# Designing a Minibinder for an Archaeal Guanylyltransferase

The target is a probable molybdenum cofactor guanylyltransferase from a Thermoprotei archaeon.

Target sequence: MKIMISCVVLAGGRSSRINKFYKAVLPLIDKPLIMWLFESLQPVVDEFIIVVRNESQRDELGKYLDNAVIVRDDERFGLSGPLVGALTGALKARAKIIFIVCCDQPFITPNVVLKTVGYCRNFEACVPRWPNGFLEPLTAAYRRKEYIDAVKKSLEGSQLKCIAPLRYLKTFYINVYELTHNPKITFYNINTMEDYRNAQDIAKEMLEDEAR

Starting binder sequence: SYAESLEELIRQIYRFMSRLIAARSEEESREVARDALEVFGELKRRNSDPRIRAIISYLMEKAREFLEGGGALLPALYAALKEAVSELFELKRQ

Computed backbone of the complex, before any changes:
Amino acid sequence: MKIMISCVVLAGGRSSRINKFYKAVLPLIDKPLIMWLFESLQPVVDEFIIVVRNESQRDELGKYLDNAVIVRDDERFGLSGPLVGALTGALKARAKIIFIVCCDQPFITPNVVLKTVGYCRNFEACVPRWPNGFLEPLTAAYRRKEYIDAVKKSLEGSQLKCIAPLRYLKTFYINVYELTHNPKITFYNINTMEDYRNAQDIAKEMLEDEAR
Amino acid sequence: SYAESLEELIRQIYRFMSRLIAARSEEESREVARDALEVFGELKRRNSDPRIRAIISYLMEKAREFLEGGGALLPALYAALKEAVSELFELKRQ
């Protein structure tokens, strides 16, 4: 029986811009960042839930995403940040398993989704871990209901870090090298103009390799 | 197909937009504009749809204005490229 997967894409918040540009619609080579992620993951997920901060972001994204649900952060929590965005997306999602990702990681692959989701058969969460111990809690698979409960507990305790819900979850930590041969590329983050320029080179190489 | 042709034009416009954003100097932006004039000139010659030809002509006009008038006109060129993408998406949906 096929496991249904809802992909929650975080596209709002304070770090949503680089030099006045909204990151999600920032052109990368021949398409916006969000489309790199959408086109990569669409074959392996059943729906996309895109979390934005405001109506301006919703309007900009609506031009590109016909089959996605776009939701705003729930202001009733009185807090902002990626954990609130992840909760908002998880509440809107319909599938039992969610995969969370940020729009600033455009190179995440289907294999990351499929492998992390696969561990959610026996665990409530599967979270990538770097050899130095750094975790990727917002590029990870969760059982939806359990994640919602864990985040609510964290927020009630004023624990706002993205790793805070993991103390309430039976978690499998997967080495990033089990997900990809080149995790520095696959998990590449775009936060600065220098990151963006490097991402142009990475993306150009990917497109040139596909043409061969 | 016609839809695939519009998609390729949209992708070309995005390529110029991304290069303008990544540019480190006005000279790099000028190189983008010169390349855009060449590519858009060829695309205009190969396209008979007057709506698409009008969009391409406007983009070429803005690129020439930037090359003539310098960095103060770069935001106008970028805005024109962004507007063109929106217009082409609308045509593609028809």
């Amino acid at each position: 029986m096929k496991i249904m997967i809802s992909c929650v894409v975080l596209a709002g918040g304070r770090s949503s811009r680089i030099n006045k540009f909204y990151k999600a619609v920032l052109p990368l080579i021949d398409k916006p960042l969000i489309m790199w992620l959408f086109e990569s993951l669409q074959p392996v997920v059943d729906e996309f839930i895109i979390v934005v901060r405001n109506e301006s972001q919703r309007d900009e994204l609506g031009k590109y995403l016909d089959n996605a649900v776009i939701v705003r952060d729930d202001e009733r929590f009185g807090l902002s940040g990626p954990l609130v965005g992840a909760l908002t997306g998880a509440l809107k999602a319909r599938a039992k398993i969610i995969f969370i990702v940020c729009c600033d990681q455009p190179f995440i692959t289907p294999n990351v989704v499929l492998k992390t989701v696969g561990y959610c058969r026996n665990f409530e969460a599967c979270v990538p871990r770097w050899p130095n111990g750094f975790l990727e809690p917002l590029t990870a698979a969760y059982r939806r209901k359990e994640y919602i409960d864990a985040v609510k507990k964290s927020l009630e305790g004023s624990q706002l870090k993205c790793i805070a819900p993991l103390r309430y979850l039976k978690t499998f930590y997967i080495n990033v090298y089990e997900l990809t041969h080149n995790p520095k590329i696959t998990f590449y983050n775009i936060n600065t103009m220098e990151d963006y320029r490097n991402a142009q080179d990475i993306a150009k190489e990917m497109l040139e390799d596909e043409a061969r | 197909s016609y839809a695939e042709s519009l998609e390729e034009l949209i992708r070309q416009i995005y390529r110029f937009m991304s290069r303008l954003i990544a540019a480190r100097s006005e000279e790099e932006s000028r190189e983008v504009a010169r390349d855009a004039l060449e590519v858009f000139g060829e695309l205009k010659r190969r396209n008979s749809d007057p709506r698409i030809r009008a969009i391409i002509s406007y983009l070429m006009e803005k690129a020439r204005e930037f090359l003539e008038g310098g960095g103060a006109l770069l935001p106008a060129l970028y805005a024109a490229l962004k507007e063109a993408v929106s217009e082409l998406f609308e045509l593609k949906r028809q």

Every structure and outcome below is a computed prediction, and none has been tested experimentally.

## Mutant 1

The binder mutations are Y to L at position 14, R to Q at 24 and R to V at 93. This mutant is predicted to bind less tightly than the starting sequence, our initial working design, and is set aside.

In the first helix, Y14 covers target P27, D30, K31 and P32, whereas leucine reaches only P27 and D30. Q24, in a loop, still touches target R197. In the fourth helix, V93 loses the hydrogen bond to the target's K63 backbone. Either loss could matter.

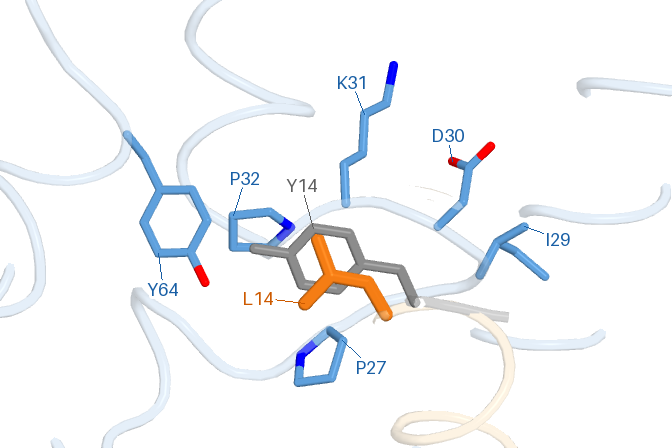
Y to L at position 14 near target P27, D30, K31 and P32, with the old side chain gray, the new one orange and target residues blue. Here and below, any dashes link polar atoms that lie close in one sampled model; the text follows the consensus of the predictions, so the two can differ.

## Mutant 2

Next come Y to W at position 14, I to V at 21 and L to F at 77. Against the working design, the prediction is tighter binding, so all three are carried forward.

W14 keeps tyrosine's contacts and adds target Y64, suggesting that this patch suits a broad ring. V21 gives up target L26 but stays against target F21, P27 and Y196. F77 makes no lasting target contact. No mutation can be credited individually.

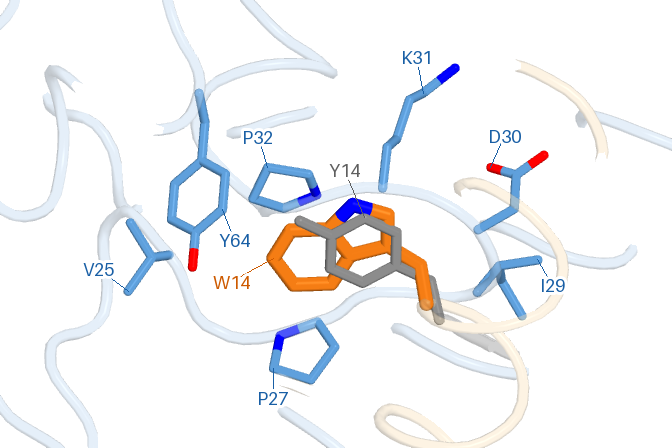
Y to W at position 14, with target P27, D30, K31, P32 and Y64.

## Mutant 3

This mutant is built from the working design with R to E at position 11 and A to N at 22. It is predicted to be much the weaker binder and is discarded.

R11 forms a salt bridge with target D30; glutamate puts like charges together instead. The A22 backbone hydrogen-bonds to target R197, whereas N22 only grazes target Y196, R197 and Q200. Repulsion and crowding are both plausible causes.

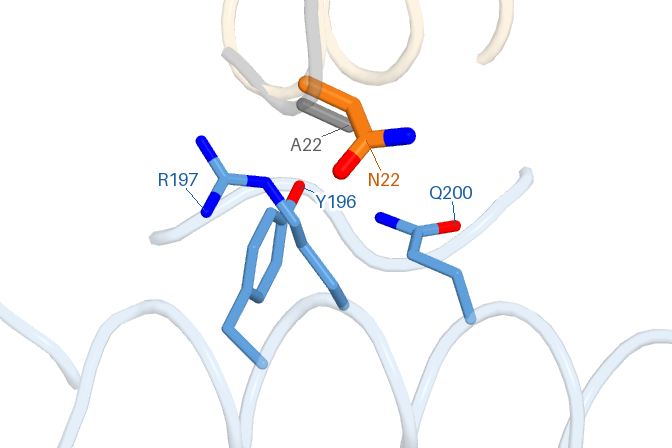
A to N at position 22, with target Y196, R197 and Q200.

## Mutant 4

With W to E at position 14 and V to F at 85, the mutant is expected to bind far less tightly, and the working design stands.

No reliable bound arrangement emerges, so we can only reason from the old contacts. Glutamate would replace a large ring with a negative charge near target D30. Phenylalanine might overfill the space where V85 meets target Y64.

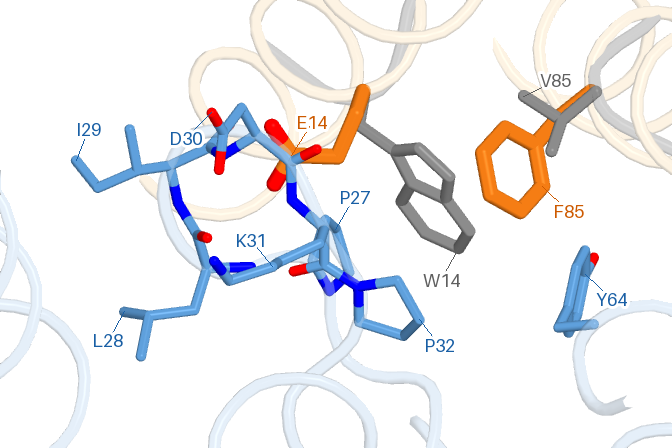
W to E at position 14 and V to F at 85, overlaid on the earlier design's pose, with target P27, D30, K31, P32 and Y64.

## Mutant 5

Now consider R to Q at position 11 and R to V at 24. Predicted binding is about the same as for the working design, which is retained.

Q11 gives up the salt bridge and only brushes target D30. V24 still rests against target R197, without the clash of positive charges. Either neither arginine is essential, or the loss and the relief cancel.

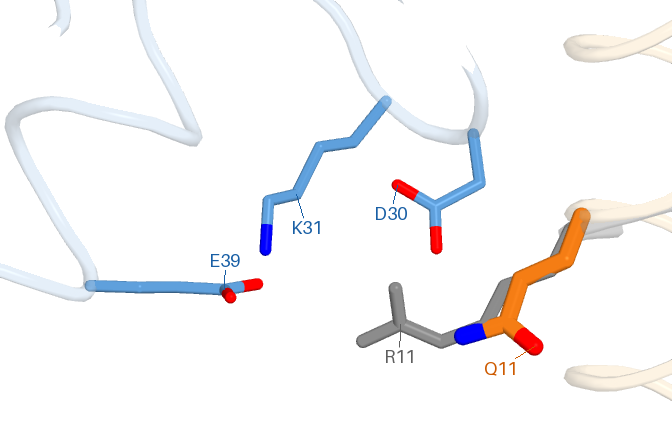
R to Q at position 11, with target D30, K31 and E39.

## Mutant 6

Here the working design receives R to L at position 15 and K to Y at 82. The mutant is predicted to be neither stronger nor weaker and is not adopted.

L15 loses the salt bridge to target D30, but packs against target I29 and preserves the backbone hydrogen bond to it. Y82 trades a salt bridge with target E60 for a hydrogen bond and also touches target V25. New packing may compensate for the lost charge pairs.

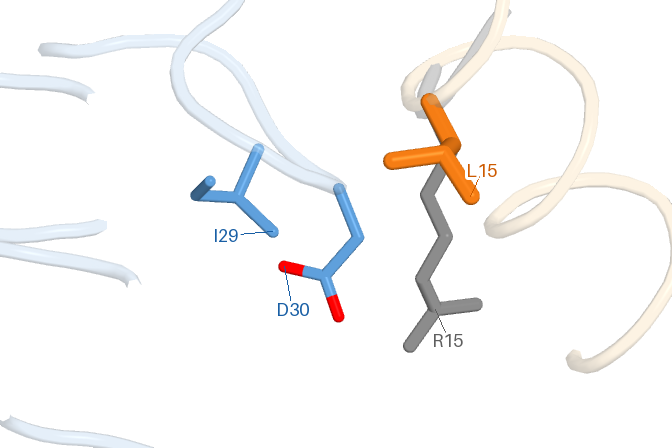
R to L at position 15, with target I29 and D30.

## Mutant 7

Combining V to K at position 21 with R to I at 24 gives a mutant that is predicted to bind far less tightly. It is dropped.

The model cannot place it confidently on the target. V21 occupies a hydrophobic patch formed by target F21, P27 and Y196, where burying a charge should be costly. Since position 24 accepts valine in mutant 5, lysine is the likelier cause.

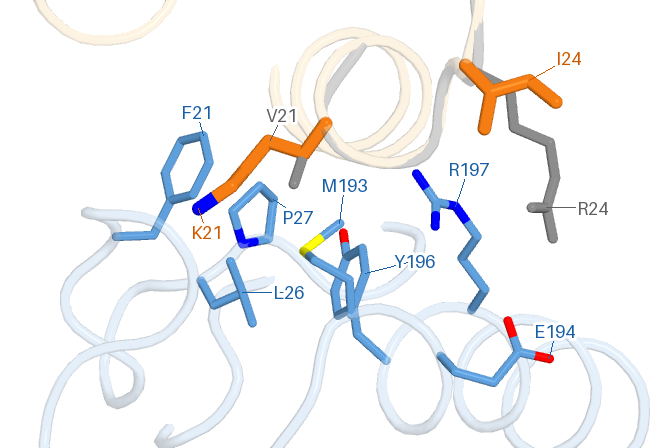
V to K at position 21 and R to I at 24, overlaid on the earlier design's pose, with target F21, P27, Y196 and R197.

## Mutant 8

The mutations are S to A at position 18 and A to S at 22. Mutant and working design are predicted to bind about equally, so neither mutation is kept.

A18 still touches target P27 but loses serine's hydrogen bonds to target Q200 and the I29 backbone. S22 preserves the backbone bond to target R197. Small size may matter more at these positions than a hydroxyl does.

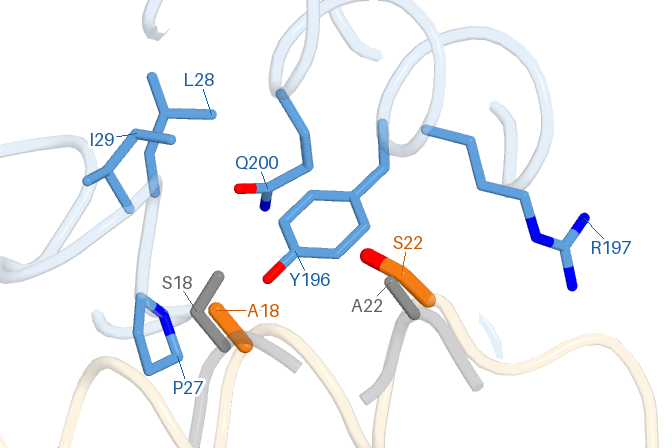
S to A at position 18 and A to S at 22, with target P27, I29, R197 and Q200.

## Mutant 9

Introducing R to A at position 15 and V to S at 21 yields a binder predicted to be weaker. The working design stays.

A15 touches target D30 but lacks both the salt bridge and the backbone bond to target I29. S21 retains target Y196 while losing target F21 and P27. Binder S18 gains hydrogen bonds, but apparently these cannot make up the difference.

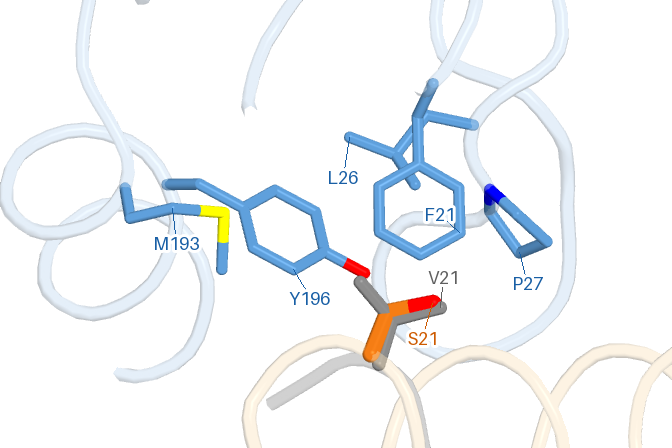
V to S at position 21, with target F21, P27 and Y196.

## Mutant 10

With S to A at position 29 and F to Y at 89, the mutant is predicted to bind more tightly. It becomes the working design.

Position 29, in the second helix, has no persistent target contact, although alanine generally stabilizes helices. F89 touches target K63, Y64 and D66, while Y89 keeps only Y64. Binder R93 shifts a hydrogen bond from the target's L65 backbone to that of K63. These contacts do not readily explain the gain.

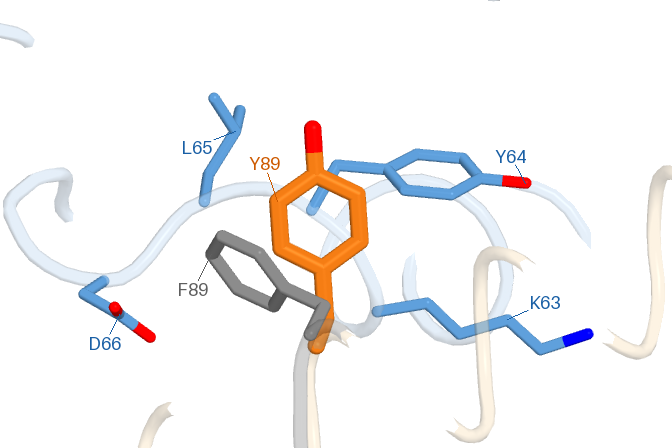
F to Y at position 89, with target K63, Y64, L65 and D66.

## Mutant 11

Next are R to N at position 11, R to F at 15 and Y to N at 78. Against the working design, the prediction is much weaker binding, and all are discarded.

N11 still touches target D30. F15 keeps its contacts with target I29 but loses the D30 salt bridge. N78 no longer reaches target F21, which the tyrosine ring packs against. Because mutant 6 tolerates losing that bridge, the missing ring may be an important part of the cost.

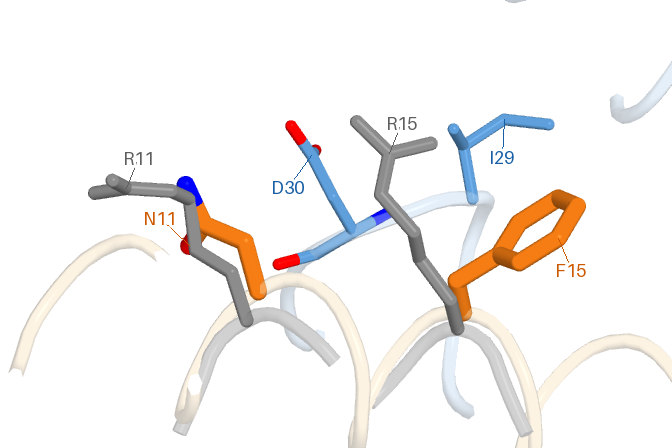
R to F at position 15 and R to N at 11, with target I29 and D30.

## Mutant 12

This mutant adds S to D at position 18 and R to Q at 93 to the working design. It is predicted to be far weaker and is set aside.

No dependable pose is found. S18 fits closely against target P27 and I29, where a carboxylate would probably be hard to bury. Glutamine also lacks the charge for R93's salt bridge with target D66.

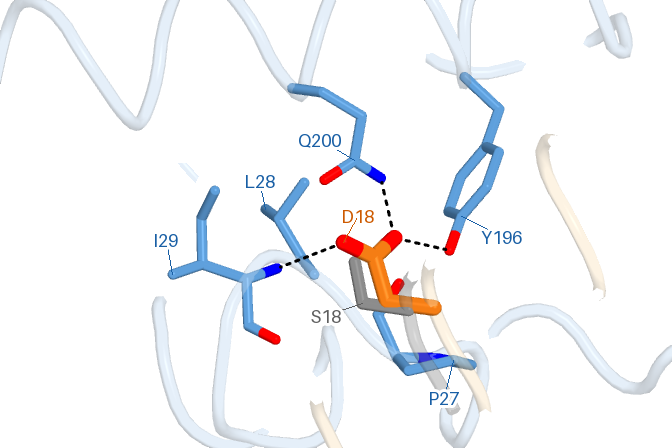
S to D at position 18, with target P27, L28, I29, Y196 and Q200.

## Mutant 13

Carrying Y to W at position 89 and R to M at 93, this mutant is predicted to bind less tightly than the working design, which remains in place.

W89 keeps target Y64 and adds packing and a hydrogen bond at target K63. M93, however, only skims target D66, losing arginine's salt bridge and its hydrogen bonds to the target's G62 and K63 backbone. The larger ring seems unable to replace this polar network.

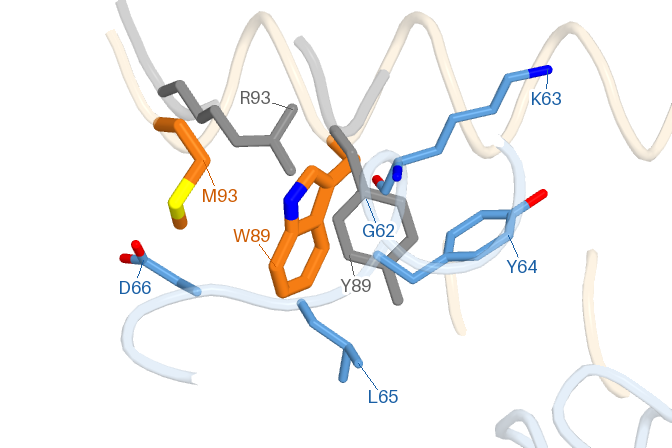
R to M at position 93 and Y to W at 89, with target G62, K63, Y64 and D66.

## Mutant 14

Now take V to P at position 21 and A to K at 22. Predicted binding falls far below that of the working design, and neither mutation is retained.

The mutant's placement is uncertain. Proline could distort the first helix where it meets target F21, P27 and Y196, while lysine would bring bulk and positive charge toward target R197.

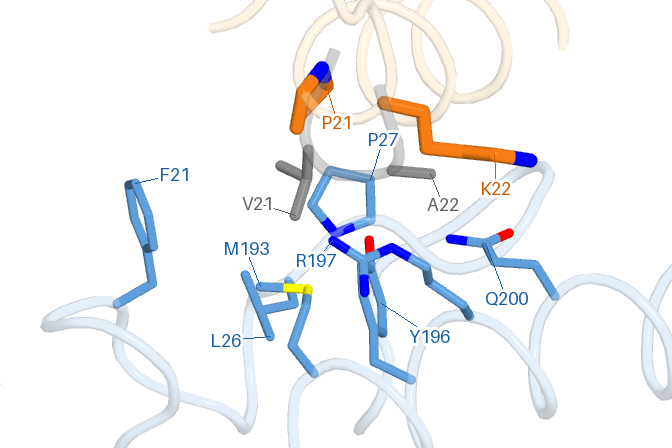
V to P at position 21 and A to K at 22, with target F21, P27, Y196 and R197.

## Mutant 15

The working design here receives R to Y at position 15, R to F at 24 and R to P at 93. The result is predicted to be the weaker binder and is dropped.

Y15 holds on to target I29 but loses D30, and F24 still lies against target R197. P93 abandons the contacts with target G62, K63 and D66. Every replacement of R93 has accompanied weaker predicted binding, though never as a lone mutation.

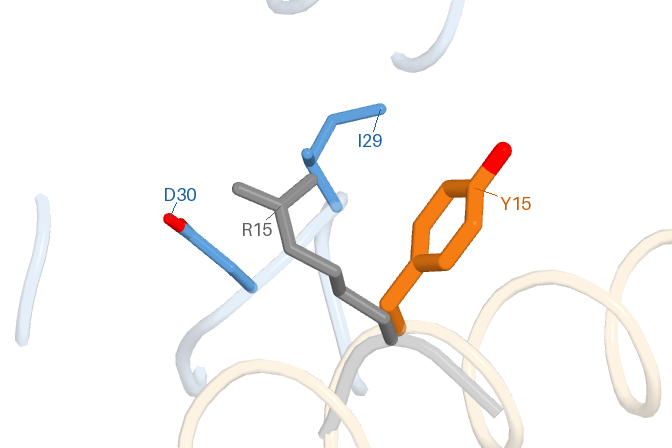
R to Y at position 15, with target I29 and D30.

## Mutant 16

With M to L at position 17 and Y to F at 78, the mutant is expected to bind about as tightly as the working design, which is kept.

L17 takes over methionine's contact with target P27, and F78 still packs against target F21. Together with mutant 11, this suggests that the ring at 78 matters more than its hydroxyl.

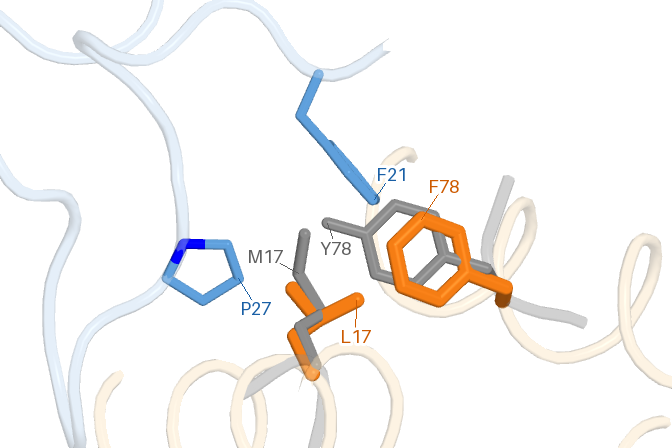
Y to F at position 78 and M to L at 17, with target F21 and P27.

## Mutant 17

The mutations are A to G at position 22 and V to A at 32. Against the working design, the prediction is tighter binding, and both are adopted.

G22 retains the backbone bond to target R197, while position 32, in the second helix, has no stable target contact. Binder S18 gains hydrogen bonds to target Y196, Q200 and the P27 backbone. Glycine may let the first helix settle closer, although A32 could contribute indirectly.

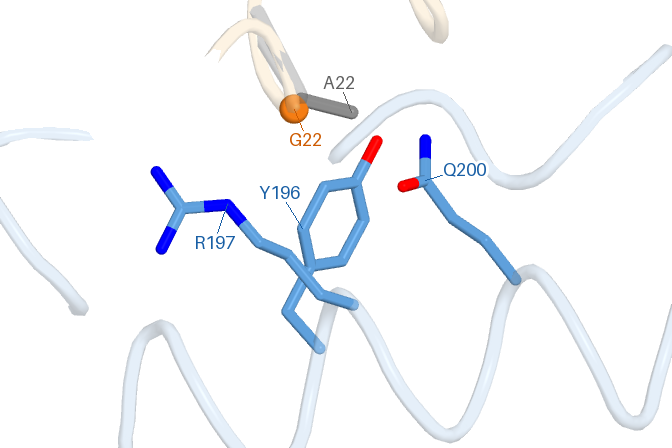
A to G at position 22, with target Y196, R197 and Q200.

## What the Target Wants

Mutant 17 is the best design overall, combining its own mutations with those of mutants 2 and 10. It has a confidently modelled interface and is predicted to bind far more tightly than the starting design.

Final binder sequence: SYAESLEELIRQIWRFMSRLVGARSEEEAREAARDALEVFGELKRRNSDPRIRAIISYLMEKAREFLEGGGALLPAFYAALKEAVSELYELKRQ

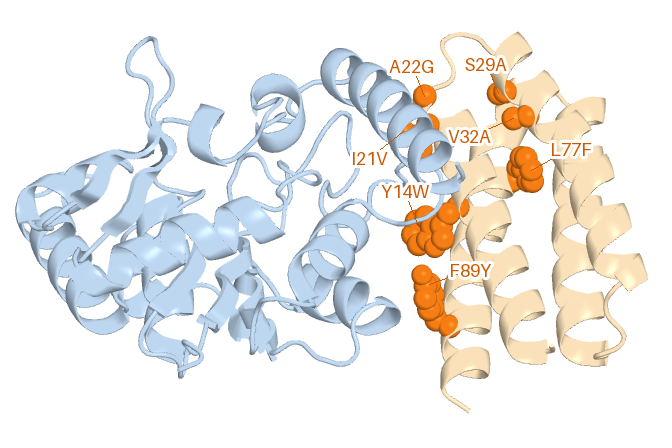
The final complex, with the target pale blue, the binder pale orange and side chains that differ from the start as orange spheres.

Because mutations were made in groups, preferences at single positions are inferences. In the binder's first helix, the predictions favor a large aromatic at 14, over target P27 and D30 to P32, and a compact hydrophobic residue at 21, against target F21, P27 and Y196. They favor small residues at 18 and 22, with serine and glycine in the best design. R15 pairs with target D30, though leucine is tolerated alongside Y82. Positions 11, 17 and 24 allow some variation.

In the fourth helix, the predictions favor an aromatic at 78 against target F21, V85 and Y89 against target Y64, and R93 to engage target D66 and the G62 and K63 backbone. They disfavor acidic residues at 11, 14 and 18, polar or charged residues or proline at 21, added bulk at 22 and 85, and the loss of arginine at 93.